# Minibinder for an Oscillibacter AraC family transcriptional regulator

Target, an AraC family transcriptional regulator from Oscillibacter: MTMHMETMQEMTVVYIRCIGPYGTDNRDMMERLKRWARAKGLLESGFILGAAWDDPARTPPERCRYDVCLTTEGCFPELEEGMLTEWIPGGRYACFQGAHTPAGIQILWQTSFAALAEHGIAPAPGRPVLERYRSELLKQGLCELCIPI

Starting binder: SYSEEEVERLMTILVELLIEAKEKGESFEEFFEKLKKKFKEEGLLDLEESDKDDMREVFEMYKRGNMNYLSTFQDFLKK

The predicted pose of the binder on its target:
């Protein structure tokens, strides 16, 4: 498992918040966000993130927050009901690649945190773990998990 | 003892079958029979009746959204 260190800039996002156990069916909200973004011509200018804000070992599954996000460059006056804006703080992330399949994403979470622990690196508090869906990697059947450090 | 590649193959099979079981509403017994067959087909692991309690724990953890189910499975492989 190859770890890539990346310094990310602060990102402004449009998001839909999903509350519940991580790994449940958030695909409906992801597709809703994508449909909105496509209709607005925004998918080419940004990329899709899943932001997991809570530690599943410390937060009950029914209270875990997962934000389906689109990165933006500006204001979006025509947001749909339930769509909000927030910012994701900049900082250093340890990024890992895995297969863009349901099983691949589950394994990526486990192996990424195991790799961090093996290197003696603890996740930084206060920033989310990011599932990142960049078009060039998706074409290769890949996605990323970025852990704040 | 398993290599990292072998562990990853076993984990992939496990997670694929867990996802299928949840989508289809399968019982643990249905899931376990598929898991046993798939692991045997890979030539890596022959699950026995004595392994049921451990696999049931993994199955129930997955259903509850407990993300530690994979580390629990990895611990099982180390026995």
């Amino acid at each position: 498992m190859t770890m890539h260190m990346e310094t990310m800039q602060e990102m402004t996002v449009v998001y839909i918040r999903c509350i519940g156990p991580y790994g449940t069916d958030n695909r409906d909200m992801m597709e809703r966000l994508k449909r909105w973004a496509r209709a607005k011509g925004l998918l080419e200018s940004g990329f899709i993130l899943g932001a997991a804000w809570d530690d599943p070992a410390r937060t009950p599954p029914e209270r875990c927050r997962y934000d389906v996000c689109l990165t933006t460059e500006g204001c979006f006056p025509e947001l749909e009901e339930g769509m909000l804006t927030e910012w994701i703080p900049g900082g250093r992330y340890a990024c890992f690649q895995g297969a863009h399949t349901p099983a691949g994403i589950q394994i990526l979470w486990q192996t990424s945190f195991a790799a961090l622990a093996e290197h003696g690196i603890a996740p930084a508090p206060g920033r989310p773990v990011l599932e990142r869906y960049r078009s060039e990697l998706l074409k290769q059947g890949l996605c990323e998990l970025c852990i704040p450090i | 003892s398993y290599s990292e590649e072998e562990v990853e193959r076993l984990m992939t099979i496990l997670v694929e079958l867990l996802i299928e079981a949840k989508e289809k509403g399968e019982s643990f017994e249905e899931f376990f029979e598929k898991l046993k067959k798939k692991f045997k087909e890979e030539g890596l692991l022959d699950l026995e009746e004595s392994d049921k309690d451990d696999m049931r724990e993994v199955f129930e953890m997955y259903k509850r959204g407990n993300m530690n189910y994979l580390s629990t499975f990895q611990d099982f492989l180390k026995k």

All structures and binding outcomes here were predicted by computation, and none was measured.

## Helix 4 and the target's glutamines

Step 1 was p.Tyr69Phe, in binder helix 4, where the tyrosine hydrogen-bonded to target Gln106. Predicted affinity declined from the working design, at this point the starting binder. The variant had no reliable pose and was dropped. Phenylalanine lacks only the hydroxyl, so that group's hydrogen bond probably helped locate the binder.

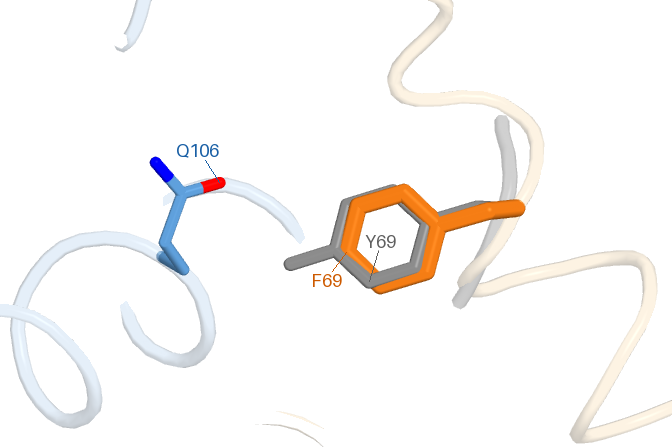
p.Tyr69Phe overlaid on the earlier pose near target Gln106, with the old side chain gray, the new one orange and target residues blue. In every panel, a dashed line is a polar contact in that particular model; the description keeps to bonds found in a majority of the models.

Step 2, p.Met11Asn/p.Tyr69Gln, replaced the same tyrosine and a helix 1 methionine that grazed target Ile107 and Thr111. With these introduced, the binder became a weaker predicted binder. It could not be placed confidently and was set aside. Glutamine can hydrogen-bond but lacks tyrosine's reach and rigidity, although Asn11 may also have contributed.

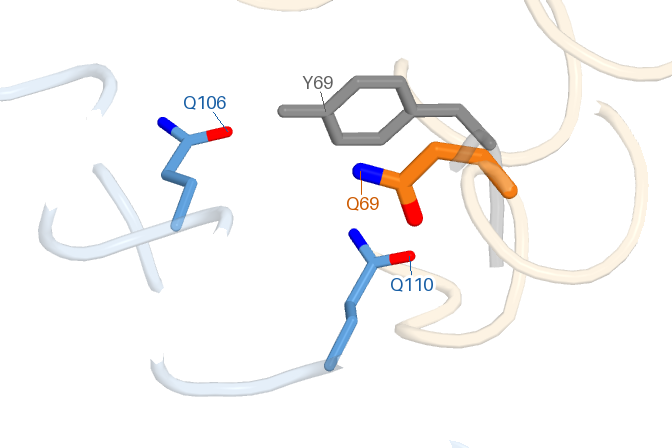
p.Tyr69Gln with target Gln106 and Gln110.

Step 3 was p.Glu16Lys/p.Lys22Ala/p.Gln74Asn. In helix 1, Glu16 brushed target Ala103 and Lys22 had no steady contact; Gln74 in helix 4 hydrogen-bonded to target Gln110. The modelled interface was plausibly less stable afterwards. No dependable pose emerged, and the working design stayed. The shorter asparagine might have fallen short of Gln110, but its effect was not isolated.

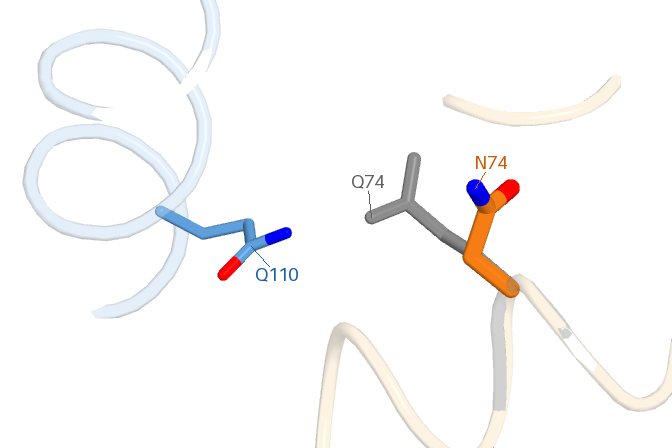
p.Gln74Asn overlaid on the earlier pose beside target Gln110.

Step 4, p.Arg64Ser/p.Tyr69Phe, again removed the hydroxyl bonded to target Gln106, along with a helix 3 arginine that skimmed target Pro21 and Pro61. Computationally, this binder bound unfavorably compared with the working design. Its placement was uncertain and it was discarded. Phe69 alone had already caused a decline, so little could be inferred about Ser64.

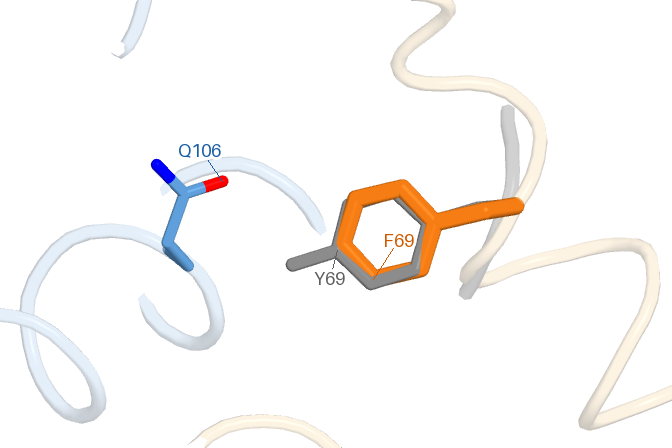
p.Tyr69Phe overlaid on the earlier pose beside target Gln106.

Step 5 was p.Glu23Leu/p.Gln74Phe. Glu23 in helix 1 lightly touched target Arg27, and Gln74 bonded to target Gln110. Set against this pair, the working design was the better predicted binder and was retained. The variant had no trustworthy pose. Both mutations put nonpolar groups beside polar partners, but neither could be blamed individually.

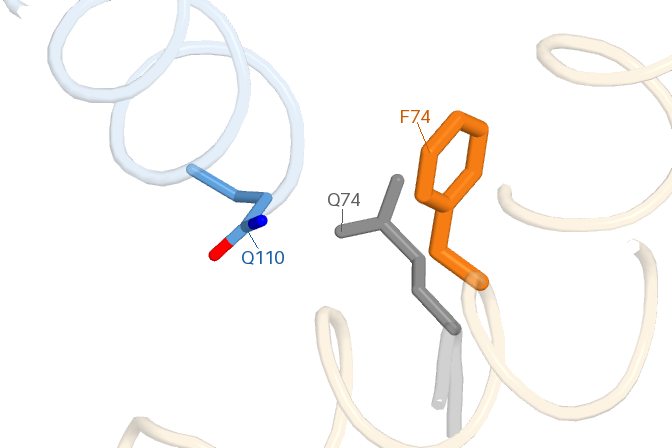
p.Gln74Phe with target Gln110.

## The nonpolar face of helices 1 and 4

Step 6 was p.Met11Gln/p.Ile19Glu/p.Met67Glu/p.Leu70Arg. Met11 grazed target Ile107 and Thr111, and Ile19 in helix 1 rested on target Pro102 and Ala103. Met67, in the loop before helix 4, lay against target Tyr22, Pro56 and Trp109, while Leu70 in helix 4 covered target Ile107 and Gln110. The mutations left a weaker predicted binder. It lacked a credible pose and was dropped. Burying charges against largely nonpolar surfaces costs hydration, a likely reason here.

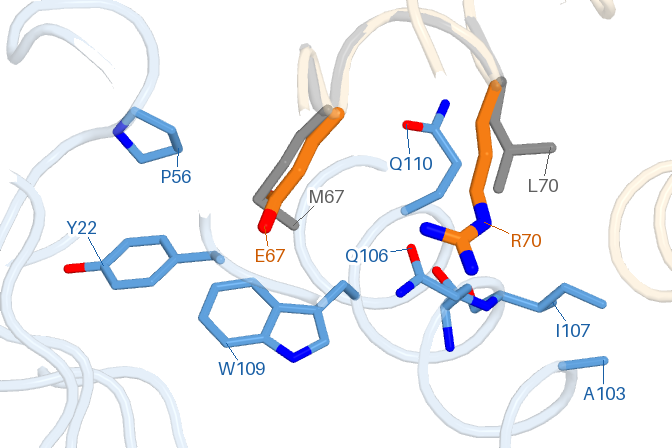
p.Met67Glu/p.Leu70Arg overlaid on the earlier pose, with target residues including Tyr22, Pro56, Ile107 and Trp109.

Step 7, p.Ile19Val/p.Tyr69Gln/p.Leu70Ser, changed the binder's contacts with target Pro102 and Ala103, with Gln106, and with Ile107 and Gln110, respectively. Predicted affinity fell below that of the working design. No pose was convincing, and nothing was kept. Every replacement was smaller, so together they probably covered too little of the target helix.

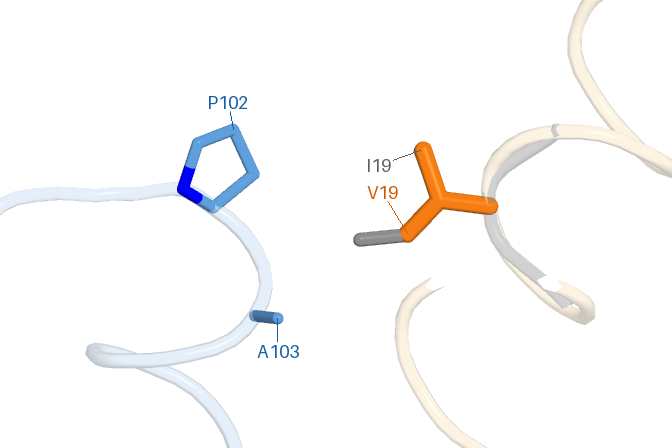
p.Ile19Val overlaid on the earlier pose near target Pro102 and Ala103.

## Helix 1 and the loop before helix 4

Step 8 was p.Glu8Leu/p.Asn68Ser, in helix 1 and the loop; neither old residue touched the target steadily. With both in place, the binder became a tighter predicted binder and took over as the working design. Leu8 lightly touched target Ile107, while Ser68 made no steady contact. Exchanging a charge for a nonpolar group near Ile107 may have helped, though so small a contact did not fully explain the gain.

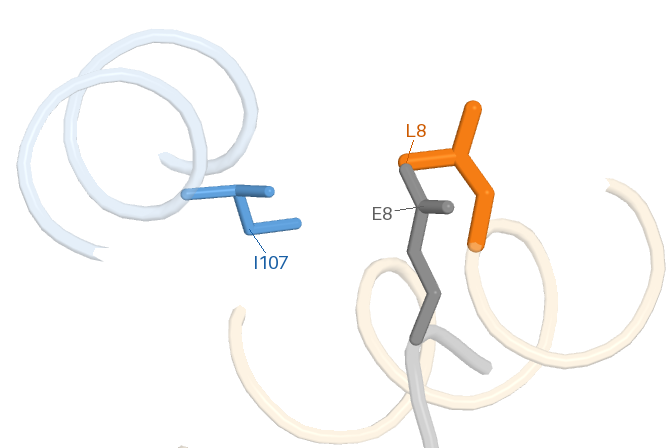
p.Glu8Leu with target Ile107.

Step 9 was p.Met67Ile alone. In the new working design's pose, Met67 only brushed target Gln110. The modelled interface was plausibly as stable as before, and the mutation was not adopted. Ile67 made the same faint contact, so side-chain shape probably mattered little in this arrangement.

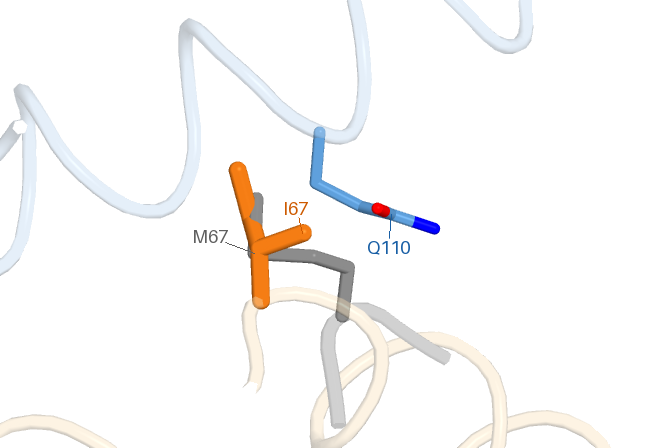
p.Met67Ile with target Gln110.

Step 10 was p.Glu4Arg/p.Met11Leu/p.Leu70Met. Glu4 in helix 1 hydrogen-bonded to the backbone of target Met1, Met11 now sat against target Ile107, and Leu70 lay on Ile107 and Gln110. Computationally, the variant bound comparably to the working design, which stayed. Arg4 formed a salt bridge with target Glu118, Leu11 only grazed Ile107, and Met70 rested on target Gln106 and Gln110. The salt bridge may have offset looser packing on Ile107, or each exchange may have been nearly neutral.

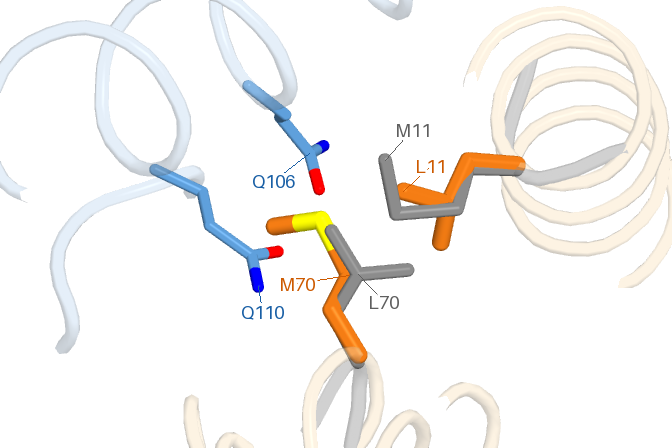
p.Leu70Met/p.Met11Leu with target Gln106 and Gln110, the old binder overlaid on the new pose.

Step 11, p.Val15Ala, shortened a helix 1 residue that pressed on target Ala103, Gln106 and Ile107. With this mutation, the working design was outperformed as a predicted binder, and the variant replaced it. Ala15 retained only Ala103, but binder Leu70 gained packing on Gln106. The smaller side chain plausibly let the helices settle together more comfortably, and alanine also favors helix formation.

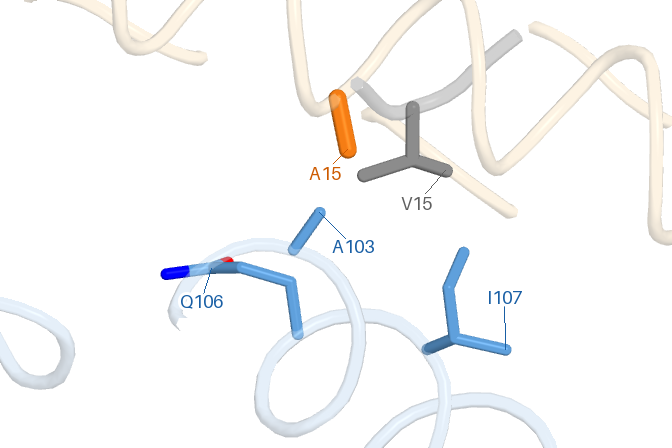
p.Val15Ala with target Ala103, Gln106 and Ile107.

Step 12 was p.Thr12Leu/p.Ala15Glu/p.Gly65Tyr/p.Met67Ile. In helix 1, Thr12 skimmed target Ala103 and Ile107, and Ala15 sat on Ala103. In the loop, Gly65 brushed target Pro21 and Pro61, and Met67 was back against target Tyr22, Pro56 and Trp109. The set left a much weaker predicted binder. It had no reliable pose and was rejected. Glu15 put bulk and charge where alanine had outdone valine, but the enlargements at 12 and 65 were also suspects.

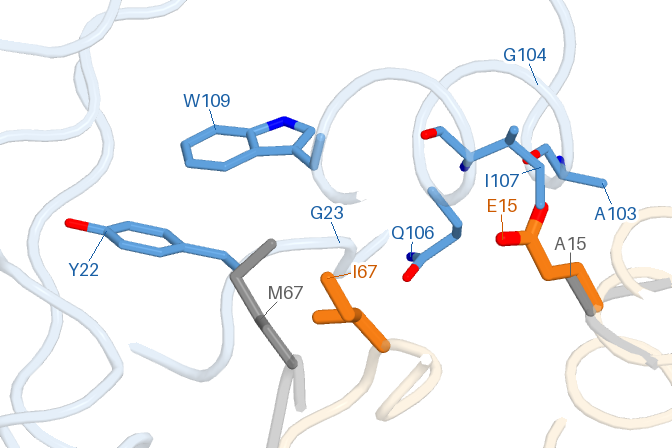
p.Met67Ile/p.Ala15Glu overlaid on the earlier pose, with target residues including Tyr22, Ala103, Ile107 and Trp109.

Step 13, p.Leu8Ala/p.Thr12Leu/p.Glu16Lys, altered light contacts along helix 1: Leu8 with target Ile107 and Thr111, Thr12 with target Ala103 and Ile107, and Glu16 with Ala103. Predicted affinity dropped steeply from the working design. The variant could not be positioned with confidence and was dropped. Leu12, shared with step 12, may have crowded the target helix while Ala8 withdrew nonpolar cover, but such faint contacts did not establish a cause.

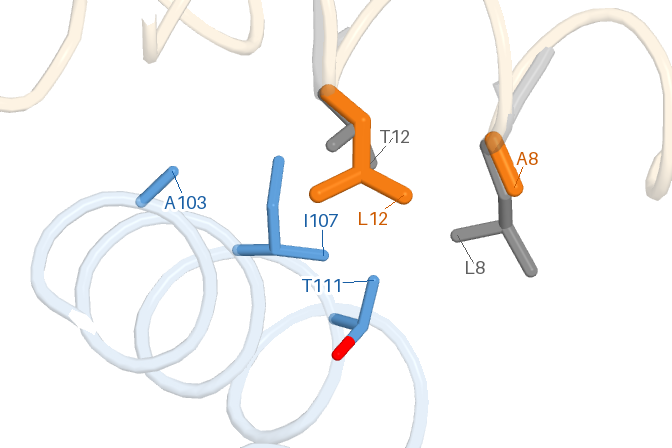
p.Thr12Leu/p.Leu8Ala overlaid on the earlier pose near target Ala103, Ile107 and Thr111.

Step 14 was p.Ile19Leu/p.Gly65Tyr/p.Tyr69Glu. Ile19 lay on target Pro102 and Ala103, Gly65 grazed target Pro21 and Pro61, and Tyr69 bonded to target Gln106. Once these were introduced, the binder became a far weaker predicted binder. Its pose was unresolved, and the working design stood. Losing Tyr69 probably contributed, as in step 1, and the loop may also have needed a backbone shape that glycine adopts more readily than tyrosine.

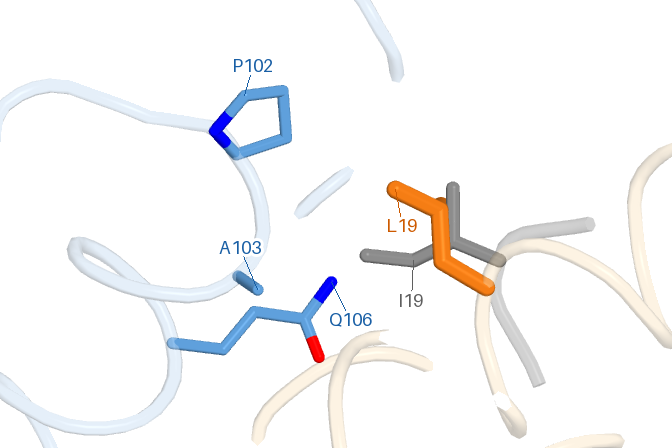
p.Ile19Leu with target Pro102, Ala103 and Gln106.

## The loop and its flanking helices

Step 15 was p.Tyr62Gln/p.Met67Ile/p.Gln74Met. Tyr62 in helix 3 brushed target Gln106, Met67 lay against target Tyr22, Pro56 and Trp109, and Gln74 bonded to target Gln110. The modelled interface was plausibly more stable, and the variant became the working design. Gln62 still brushed Gln106, Ile67 packed against Pro56 and Trp109, Met74 only grazed Gln110, and binder Ala15 gained contact with target Ile107. A snugger seating of helix 1 may have helped, but no mutation could be singled out. The Gln74 hydrogen bond was apparently dispensable in this combination.

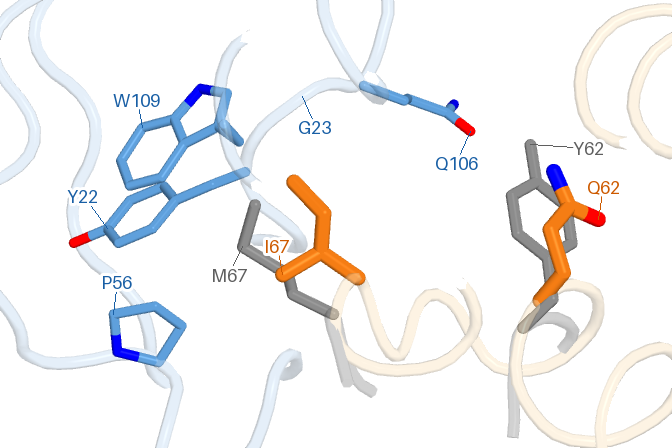
p.Met67Ile/p.Tyr62Gln with target Tyr22, Gly23, Pro56, Gln106 and Trp109.

Step 16 was p.Met11Gln/p.Ile19Asn/p.Arg64Ala/p.Leu70Asn. On the target, Met11 covered Ile107, Ile19 covered Pro102 and Ala103, Arg64 skimmed Pro61, and Leu70 rested on Gln106, Ile107 and Gln110. Computationally, this binder bound very unfavorably compared with the working design. It found no dependable pose and was discarded. As in step 6, polar replacements probably stripped away the hydrophobic face that held the target helix.

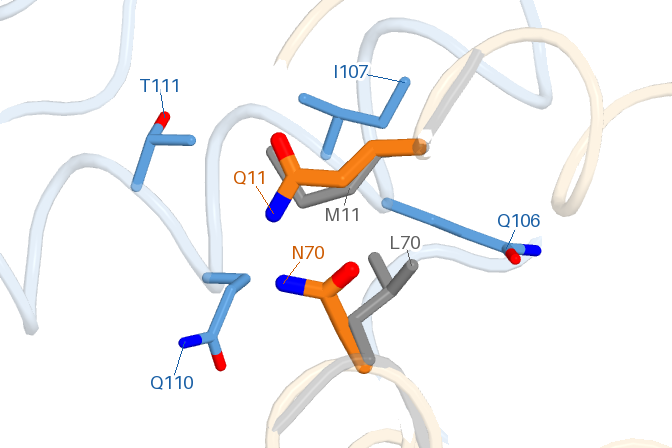
p.Leu70Asn/p.Met11Gln overlaid on the earlier pose, with target Gln106, Ile107, Gln110 and Thr111.

Step 17, p.Phe39Tyr/p.Met55Leu/p.Ser68Thr/p.Thr72Val, changed residues in helix 2, helix 3, the loop and helix 4, none in steady contact with the target. The variant outperformed the working design as a predicted binder and was carried forward. Of the new residues, only Thr68 reached the target, packing against Pro56 and Ala57. Binder Ile67 gained target Tyr22 and Gln106, while Leu70 lost Gln106. Threonine's extra methyl group plausibly helped seat the loop, although the other mutations could have acted through the binder's fold.

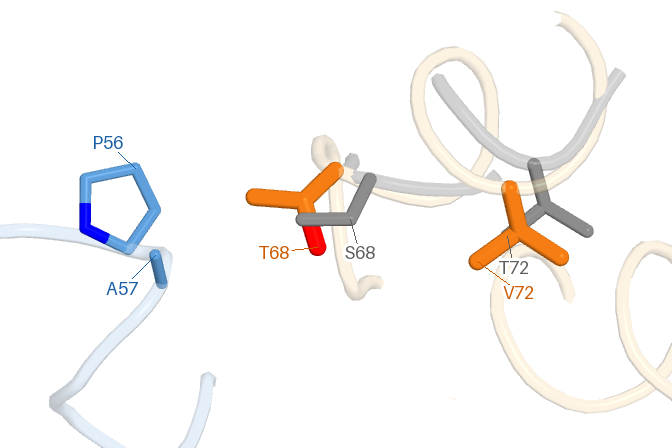
p.Ser68Thr/p.Thr72Val with target Pro56 and Ala57.

Step 18, p.Leu8Glu/p.Ile67Met, restored two starting residues. Leu8 had grazed target Ile107, and Ile67 had nestled among target Tyr22, Pro56, Gln106 and Trp109. The pair left a much weaker predicted binder and was not kept. Glu8 made no steady contact, and Met67 retained only Tyr22 and Trp109. Binder Thr68 lost Pro56, although Tyr69 gained packing on Gln106. The loop's looser hold on Pro56 may have mattered, but methionine and isoleucine had been equivalent in step 9's pose, and the charge at 8 could have been as important.

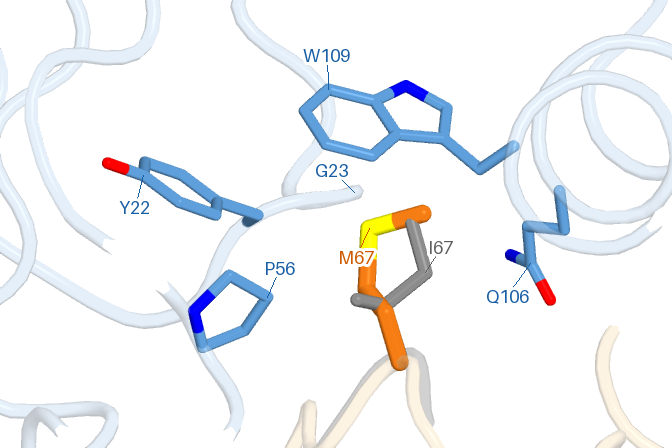
p.Ile67Met with target Tyr22, Gly23, Pro56, Gln106 and Trp109.

## The complete interface

The best design overall came from step 17. It was predicted to bind far better than the starting binder, with a confidently modelled interface.

Final binder: SYSEEEVLRLMTILAELLIEAKEKGESFEEFFEKLKKKYKEEGLLDLEESDKDDLREVFEMQKRGNITYLSVFMDFLKK

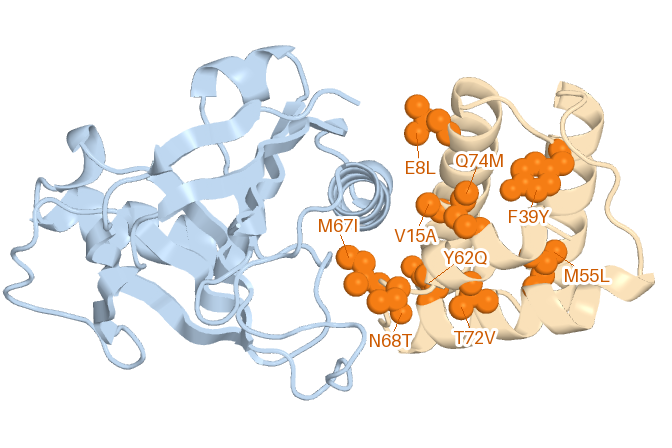
The whole final complex, with the target pale blue, the binder pale orange and side chains that differ from the start as orange spheres.

The predictions favored a nonpolar face against the target helix spanning Pro102 to Thr111. Binder Met11 covered Ile107 and Thr111, Ile19 covered Pro102, Ala103 and Gln106, and Leu70 covered Ile107 and Gln110. Binder position 15, facing Ala103 and Ile107, did best when small, and alanine there was the only gain traced to a single mutation. Leucine at 8 accompanied better predicted binding than glutamate.

In the binder's loop, the predictions favored compact, branched side chains, though only as parts of combinations: Ile67 against target Tyr22, Pro56, Gln106 and Trp109, and Thr68 against target Pro56 and Ala57. The polar contact best supported was binder Tyr69's hydrogen bond to target Gln106, whereas the bond from Gln74 could be given up.

The clearest change to avoid was removing the hydroxyl of Tyr69. The predictions also disfavored sets that placed polar or charged side chains at binder positions 11, 15, 19, 67 or 70, or bulkier ones at 12 and 65, although none of those mutations was tested alone.